# Antibody Fv against an Amycolatopsis recombinase domain

The binder covers an aromatic-rich helix face, an adjoining loop and strand, and the end of another helix. The target is a resolvase/invertase-type recombinase catalytic domain-containing protein from Amycolatopsis. All structures and binding outcomes here are computational estimates, and none has been measured.

Target: MTEMTWLYNPAERGQSAEAWAIYRELFTKGITAAYIDLNDIGWNGDRQLSLRNFAALWRTYAAAGARHLVVFGGAADGEVAREYAALVPDAVLTVRRV

Starting Fv: VH: QVQLVQSGAEVKKPGASVKVSCKASGYTINQIFISWVRQAPGQGLEWMGVIVANVGTEYAQKLQGRVTMTTDTSTSTAYMELRSLRSDDTAVYYCARLQTIEDVVWGQGTTVTVSS VL: DIQMTQSPSSLSASVGDRVTITCRASEDVDDVLSWYQQKPGKAPKLLIYAADKLQTGVPSRFSGSGSGTDFTLTISSLQPEDFATYYCQQLESGFTFGQGTKLEIK

Numbering is sequential along each chain and follows no antibody scheme. Binder residues are marked heavy or light, and unmarked residues are the target's. The incumbent is the best design so far.

Mutant 1. Heavy glutamine 31 to asparagine, heavy asparagine 54 to lysine and light aspartate 31 to tyrosine. Heavy Gln31 contacts Tyr23, Tyr35 and Tyr61, heavy Asn54 grazes Gln15 and Tyr35, and light Asp31 has no lasting partner. Predicted binding improves, and all three carry forward. Heavy Asn31 hydrogen-bonds to Tyr23 and the Tyr35 backbone, heavy Asn30 bonds to Tyr61, and light Tyr31 brushes Thr28. Heavy Lys54 lies along Tyr35 and forms a salt bridge with Asp40. The new polar pairings probably help, though none is isolated.

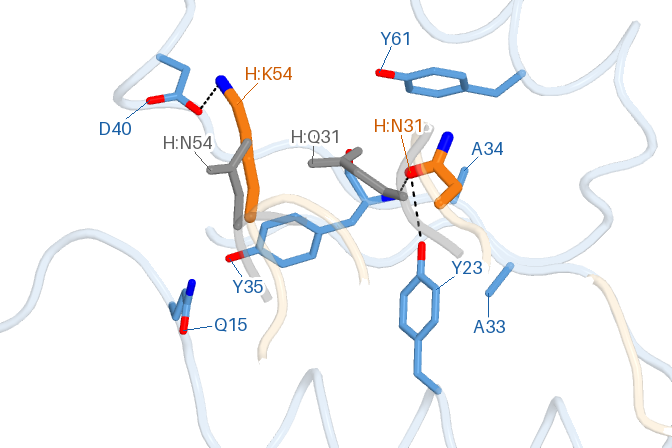
Heavy glutamine 31 to asparagine and asparagine 54 to lysine near Tyr23, Tyr35, Asp40 and Tyr61, with old side chains gray, new ones orange and target residues blue. Only one of the repeated predictions is pictured each time, with dashes for its possible hydrogen bonds; the description keeps to bonds found in a majority of the models.

Mutant 2. Heavy threonine 100, against Gly30 from CDR-H3, to serine, and light tyrosine 31, brushing Thr28, to arginine. The predicted grip is about the same, so the incumbent stays. Heavy Ser100 only skims Phe27, light Arg31 finds no partner, and heavy Gln99 loses its bond to Thr32. These contacts seem to matter little.

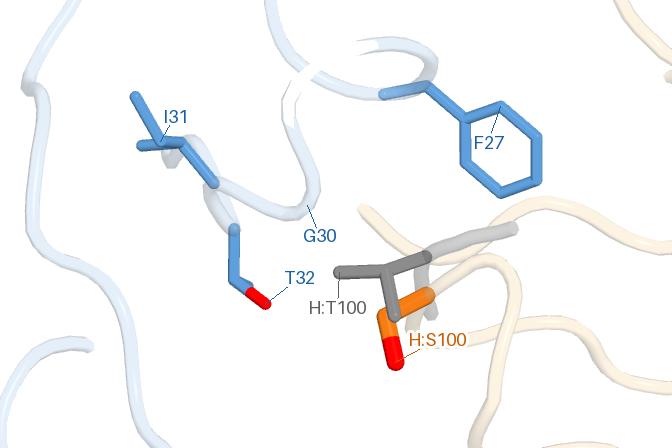
Heavy threonine 100 to serine, with Phe27, Gly30 and Thr32.

Mutant 3. Heavy threonine 100, against Gly30, to proline. The computed verdict is strongly detrimental. No reliable bound arrangement emerges, perhaps because proline forces an unsuitable backbone angle here.

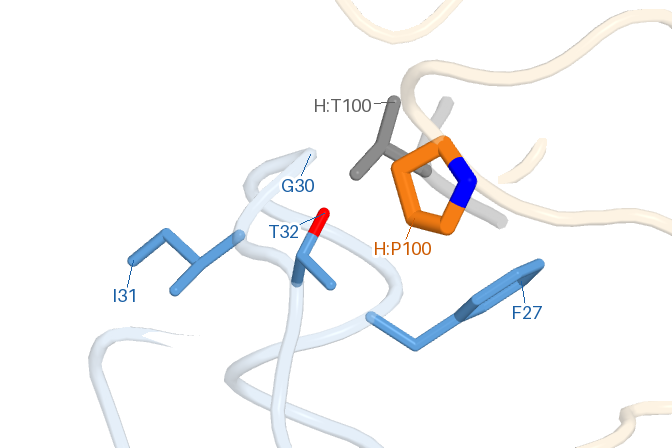
Heavy threonine 100 to proline, with Phe27, Gly30 and Thr32.

Mutant 4. Heavy lysine 54 to asparagine and light tyrosine 31 to aspartate. The lysine contacts Tyr35 and Asp40, and the tyrosine brushes Thr28. The result is a weaker predicted binder. Heavy Asn54 bonds to Gln15 through its backbone, and light Asp31 is unpaired. The lost salt bridge is the likelier cause, since mutant 2 tolerates losing the tyrosine.

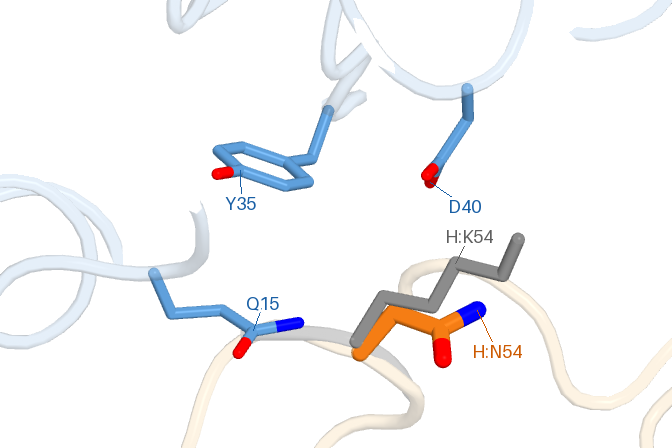
Heavy lysine 54 to asparagine, with Gln15, Tyr35 and Asp40.

Mutant 5. Heavy glutamate 102, a CDR-H3 residue with no lasting target contact, to leucine. Predicted affinity decreases sharply. The leucine is also unpaired, but the binder moves, breaking the bonds of heavy Asn31 to Tyr23 and Tyr35 and of heavy Gln99 to Thr32. The glutamate may support the loop's shape indirectly.

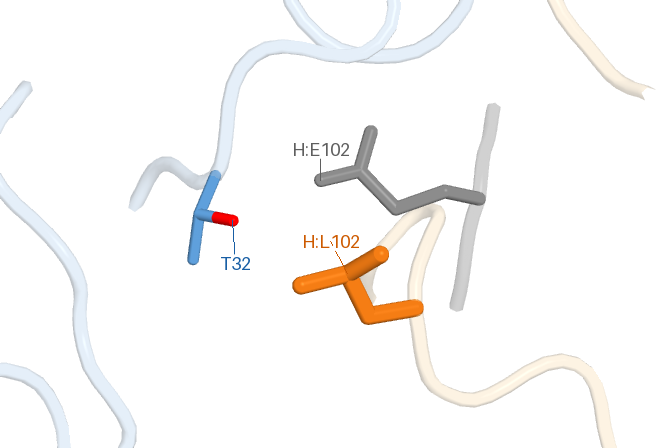
Heavy glutamate 102 to leucine near Thr32, with the old binder laid onto the new pose.

Mutant 6. Heavy isoleucine 101 to proline. The isoleucine rests against Phe27 and shares a backbone hydrogen bond with it. Modelled binding improves, and the mutation carries forward. Proline gives up the bond but keeps the packing, while heavy Val55 gains a backbone bond to Gln15. The ring plausibly stiffens CDR-H3 in a shape that fits.

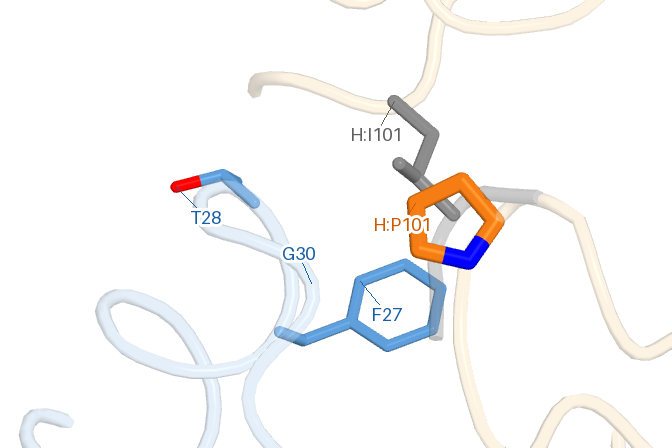
Heavy isoleucine 101 to proline, with Phe27, Thr28 and Gly30.

Mutant 7. Heavy valine 50 to glycine, heavy threonine 100 to serine and light glycine 94 to asparagine. The old residues respectively meet Trp20, meet Gly30 and graze Arg24. The predicted grip is much looser. Heavy Gly50 hardly reaches Trp20, heavy Ser100 skims Phe27, and light Asn94 still only grazes Arg24. Mutant 2 tolerates the serine, so suspicion falls on uncovering Trp20 or losing the flexible light-chain glycine.

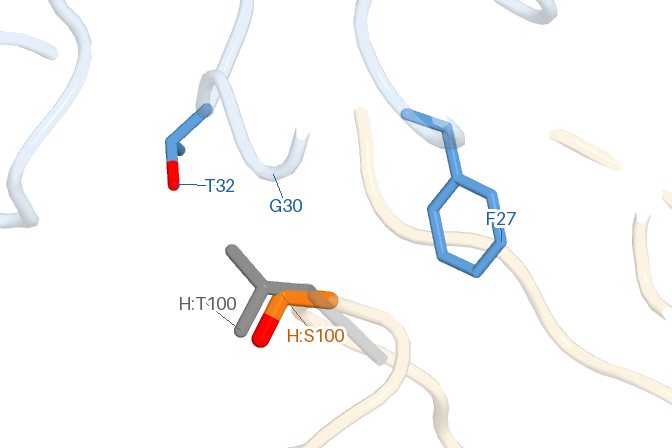
Heavy threonine 100 to serine, with Phe27, Gly30 and Thr32.

Mutant 8. Heavy phenylalanine 33 to tyrosine and heavy leucine 98 to tyrosine. The phenylalanine in CDR-H1 lies against Trp20, Tyr23, Arg24 and Phe27, and the leucine in CDR-H3 meets Phe27. The computed verdict is beneficial, and both carry forward. The packing survives, and heavy Tyr33 adds hydrogen bonds to the Tyr23 and Arg24 backbones, although heavy Glu58 loses its salt bridge with Arg24. The added hydroxyl may anchor the ring, but heavy Tyr98 could equally contribute.

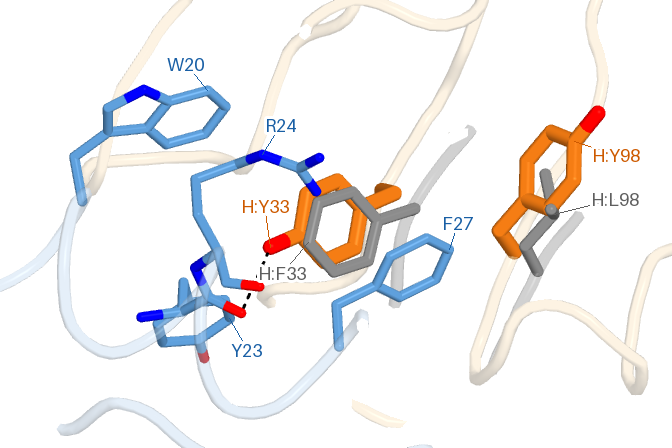
Heavy phenylalanine 33 and leucine 98 to tyrosine, with Trp20, Tyr23, Arg24 and Phe27.

Mutant 9. Heavy tyrosine 33, spanning the helix from Trp20 to Phe27, to methionine, and heavy threonine 100, against Gly30, to tyrosine. The binder ends up far weaker in prediction. Heavy Met33 reaches only Phe27. Heavy Tyr100 bonds to Thr32 and the heavy Glu58 salt bridge returns, but these apparently cannot replace the ring's broad contact, and the added bulk may itself hurt.

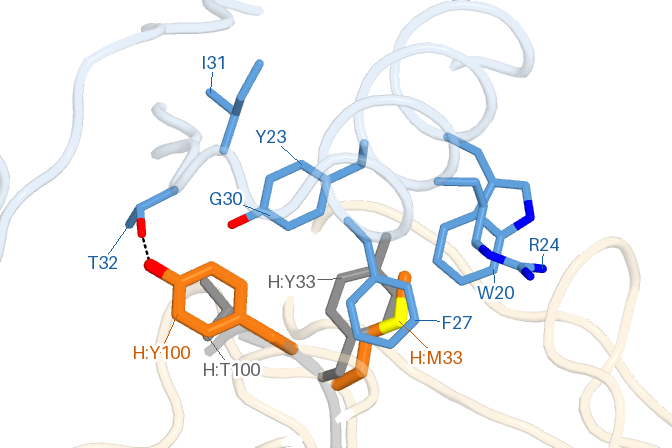
Heavy tyrosine 33 to methionine and threonine 100 to tyrosine, with Trp20, Tyr23, Phe27 and Thr32.

Mutant 10. Heavy tyrosine 27, in CDR-H1 without a lasting target contact, to asparagine. Predicted affinity is maintained, and the incumbent stays. The asparagine is unpaired too, consistent with a position outside the interface.

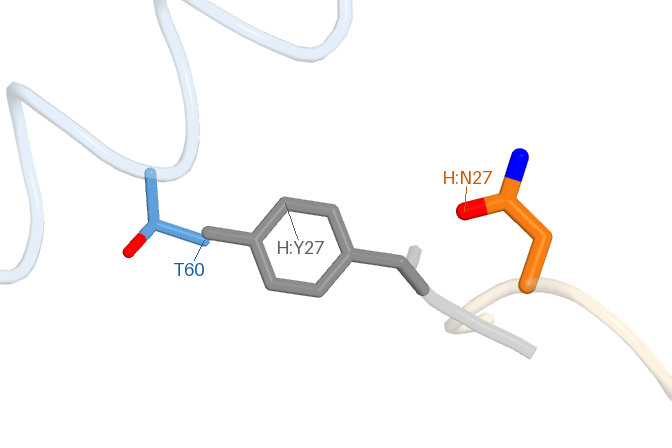
Heavy tyrosine 27 to asparagine, with Thr60.

Mutant 11. Heavy tyrosine 33 to isoleucine, heavy valine 52 to arginine and heavy proline 101 to methionine. The tyrosine spans the helix face, the valine meets Trp20 and Tyr23, and the proline meets Phe27. Predicted binding declines. Heavy Ile33 keeps only Phe27 and heavy Arg52 only Trp20, while heavy Met101 restores the backbone bond to Phe27. The binder moves and loses the Asp40 salt bridge. Poorer coverage of the helix is a plausible cause, but the mutations cannot be separated.

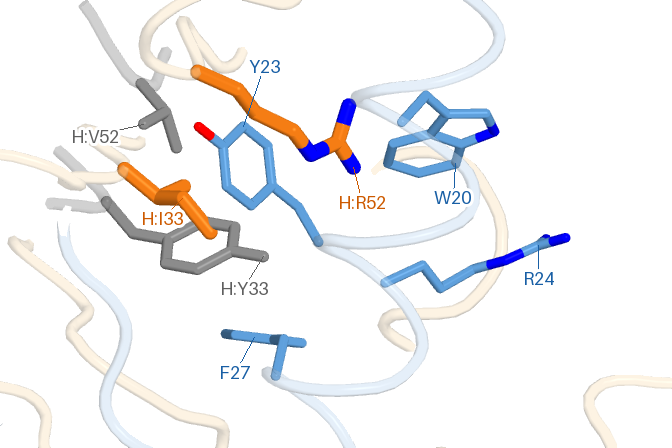
Heavy tyrosine 33 to isoleucine and valine 52 to arginine, with Trp20, Tyr23, Arg24 and Phe27.

Mutant 12. Heavy valine 52, against Trp20 and Tyr23 from CDR-H2, to isoleucine. The modelled grip is no tighter or looser, so valine stays. Isoleucine keeps both partners, but heavy Tyr33 loses them. Heavy Glu58 gains Trp20 and light Tyr31 bonds to the Thr28 backbone, so gains and losses may cancel.

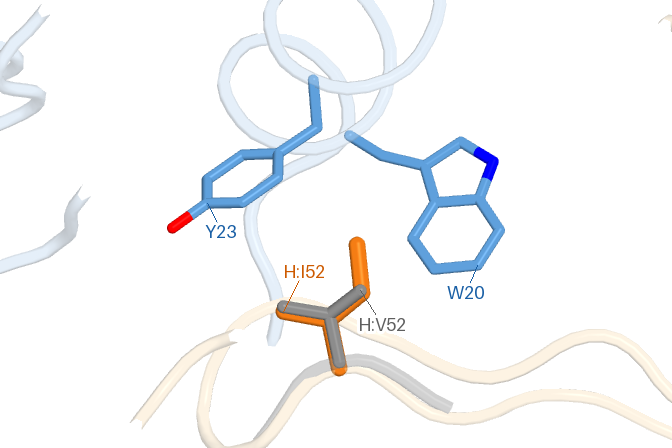
Heavy valine 52 to isoleucine, with Trp20 and Tyr23.

Mutant 13. Heavy tyrosine 33, which contacts Trp20, Tyr23, Arg24 and Phe27, to glycine. The computed verdict is detrimental. Only a faint touch on Tyr23 remains. Made alone, this mutation supports the inference that the tyrosine helps hold the helix.

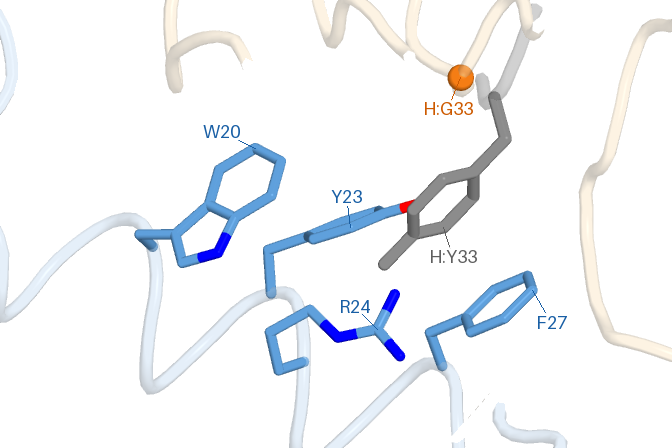
Heavy tyrosine 33 to glycine, with Trp20, Tyr23, Arg24 and Phe27.

Mutant 14. Heavy valine 55, nestled among Ala19, Trp20, Tyr23 and Tyr35, to tyrosine. The result is a much weaker predicted binder. The ring leaves the helix for Tyr35 and Asp37, and heavy Gln99 loses its bonds to Thr32 and Ala64. The hollow between helix and strand seems too small for it.

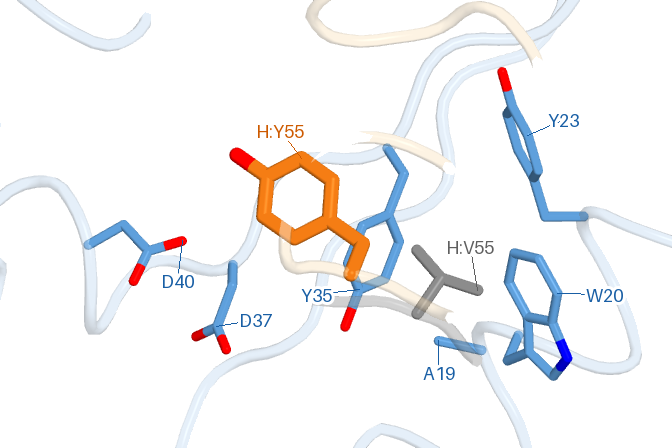
Heavy valine 55 to tyrosine, with Ala19, Trp20, Tyr23, Tyr35 and Asp37.

Mutant 15. Heavy glycine 56, which grazes Gln15 and Trp20, to aspartate. Expected affinity decreases steeply. The aspartate presses against Trp20, while heavy Val55 loses Ala19 and Tyr23. A side chain here probably crowds or distorts the CDR-H2 turn.

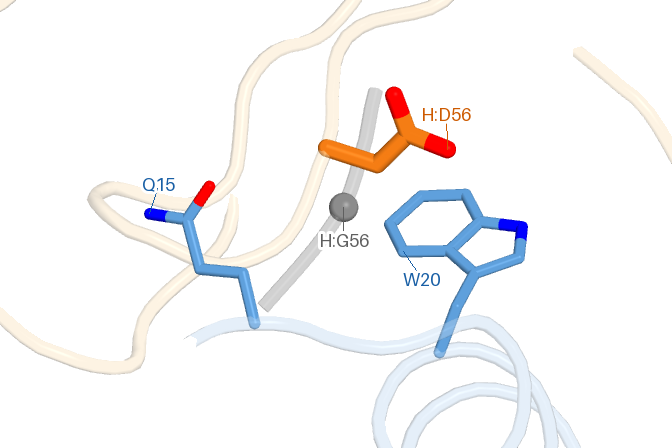
Heavy glycine 56 to aspartate, with Gln15 and Trp20.

Mutant 16. Heavy glycine 56, beside Gln15 and Trp20, to asparagine, and heavy tyrosine 98, against Phe27, to lysine. Predicted binding declines severely. The model finds no dependable placement, leaving no contacts to interpret. A need for glycine would fit mutant 15, but a charge beside Phe27 may also cost.

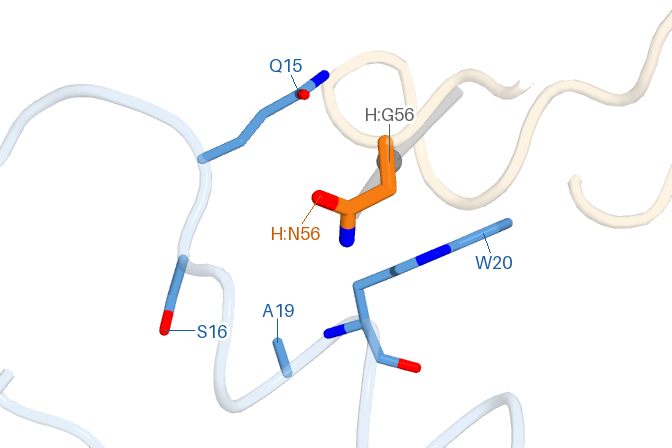
Heavy glycine 56 to asparagine near Gln15, Ala19 and Trp20, with the mutant laid onto the earlier pose.

Mutant 17. Heavy asparagine 31 to aspartate. The asparagine lies against Tyr35 and bonds to Tyr23 through its backbone. The predicted grip is far looser. The aspartate loses both and meets Tyr61 instead. As the shapes are nearly identical, the likely problem is a negative charge, unable to donate a side-chain hydrogen bond, among aromatic rings.

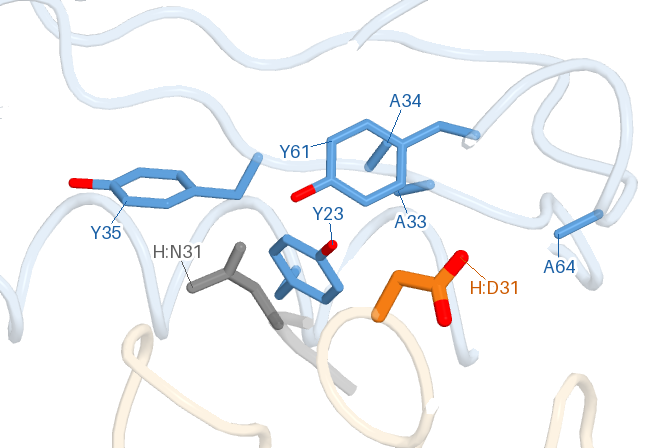
Heavy asparagine 31 to aspartate, with Tyr23, Tyr35 and Tyr61.

The best design overall is mutant 8, with a confidently modelled interface and far better predicted binding than the start. It carries heavy Asn31, Tyr33, Lys54, Tyr98 and Pro101, plus light Tyr31.

Final Fv: VH: QVQLVQSGAEVKKPGASVKVSCKASGYTINNIYISWVRQAPGQGLEWMGVIVAKVGTEYAQKLQGRVTMTTDTSTSTAYMELRSLRSDDTAVYYCARYQTPEDVVWGQGTTVTVSS VL: DIQMTQSPSSLSASVGDRVTITCRASEDVDYVLSWYQQKPGKAPKLLIYAADKLQTGVPSRFSGSGSGTDFTLTISSLQPEDFATYYCQQLESGFTFGQGTKLEIK

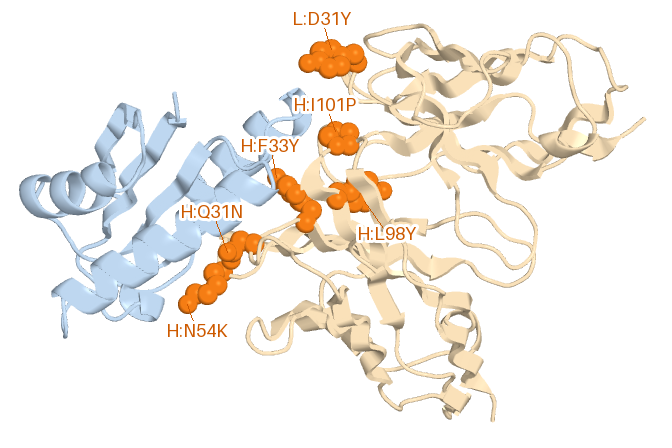
The final complex, with the target pale blue, the binder pale orange and side chains that differ from the start as orange spheres.

The predictions favor close coverage of the helix bearing Trp20, Tyr23, Arg24 and Phe27. Heavy Tyr33 spans it, offering both a ring and a hydroxyl. Compact hydrophobic side chains at heavy 50, 52 and 55 cover Trp20, while heavy Tyr98, heavy Pro101, light Leu91 and light Phe95 surround Phe27. Around this core, the models favor neutral asparagine at heavy 31 and lysine at heavy 54, which reaches the acidic Asp37 and Asp40. Heavy Gly56 and Glu102 are best kept despite making little or no contact. The predictions disfavor losing the ring at heavy 33, aromatic bulk at heavy 55, negative charge at heavy 31 and proline at heavy 100.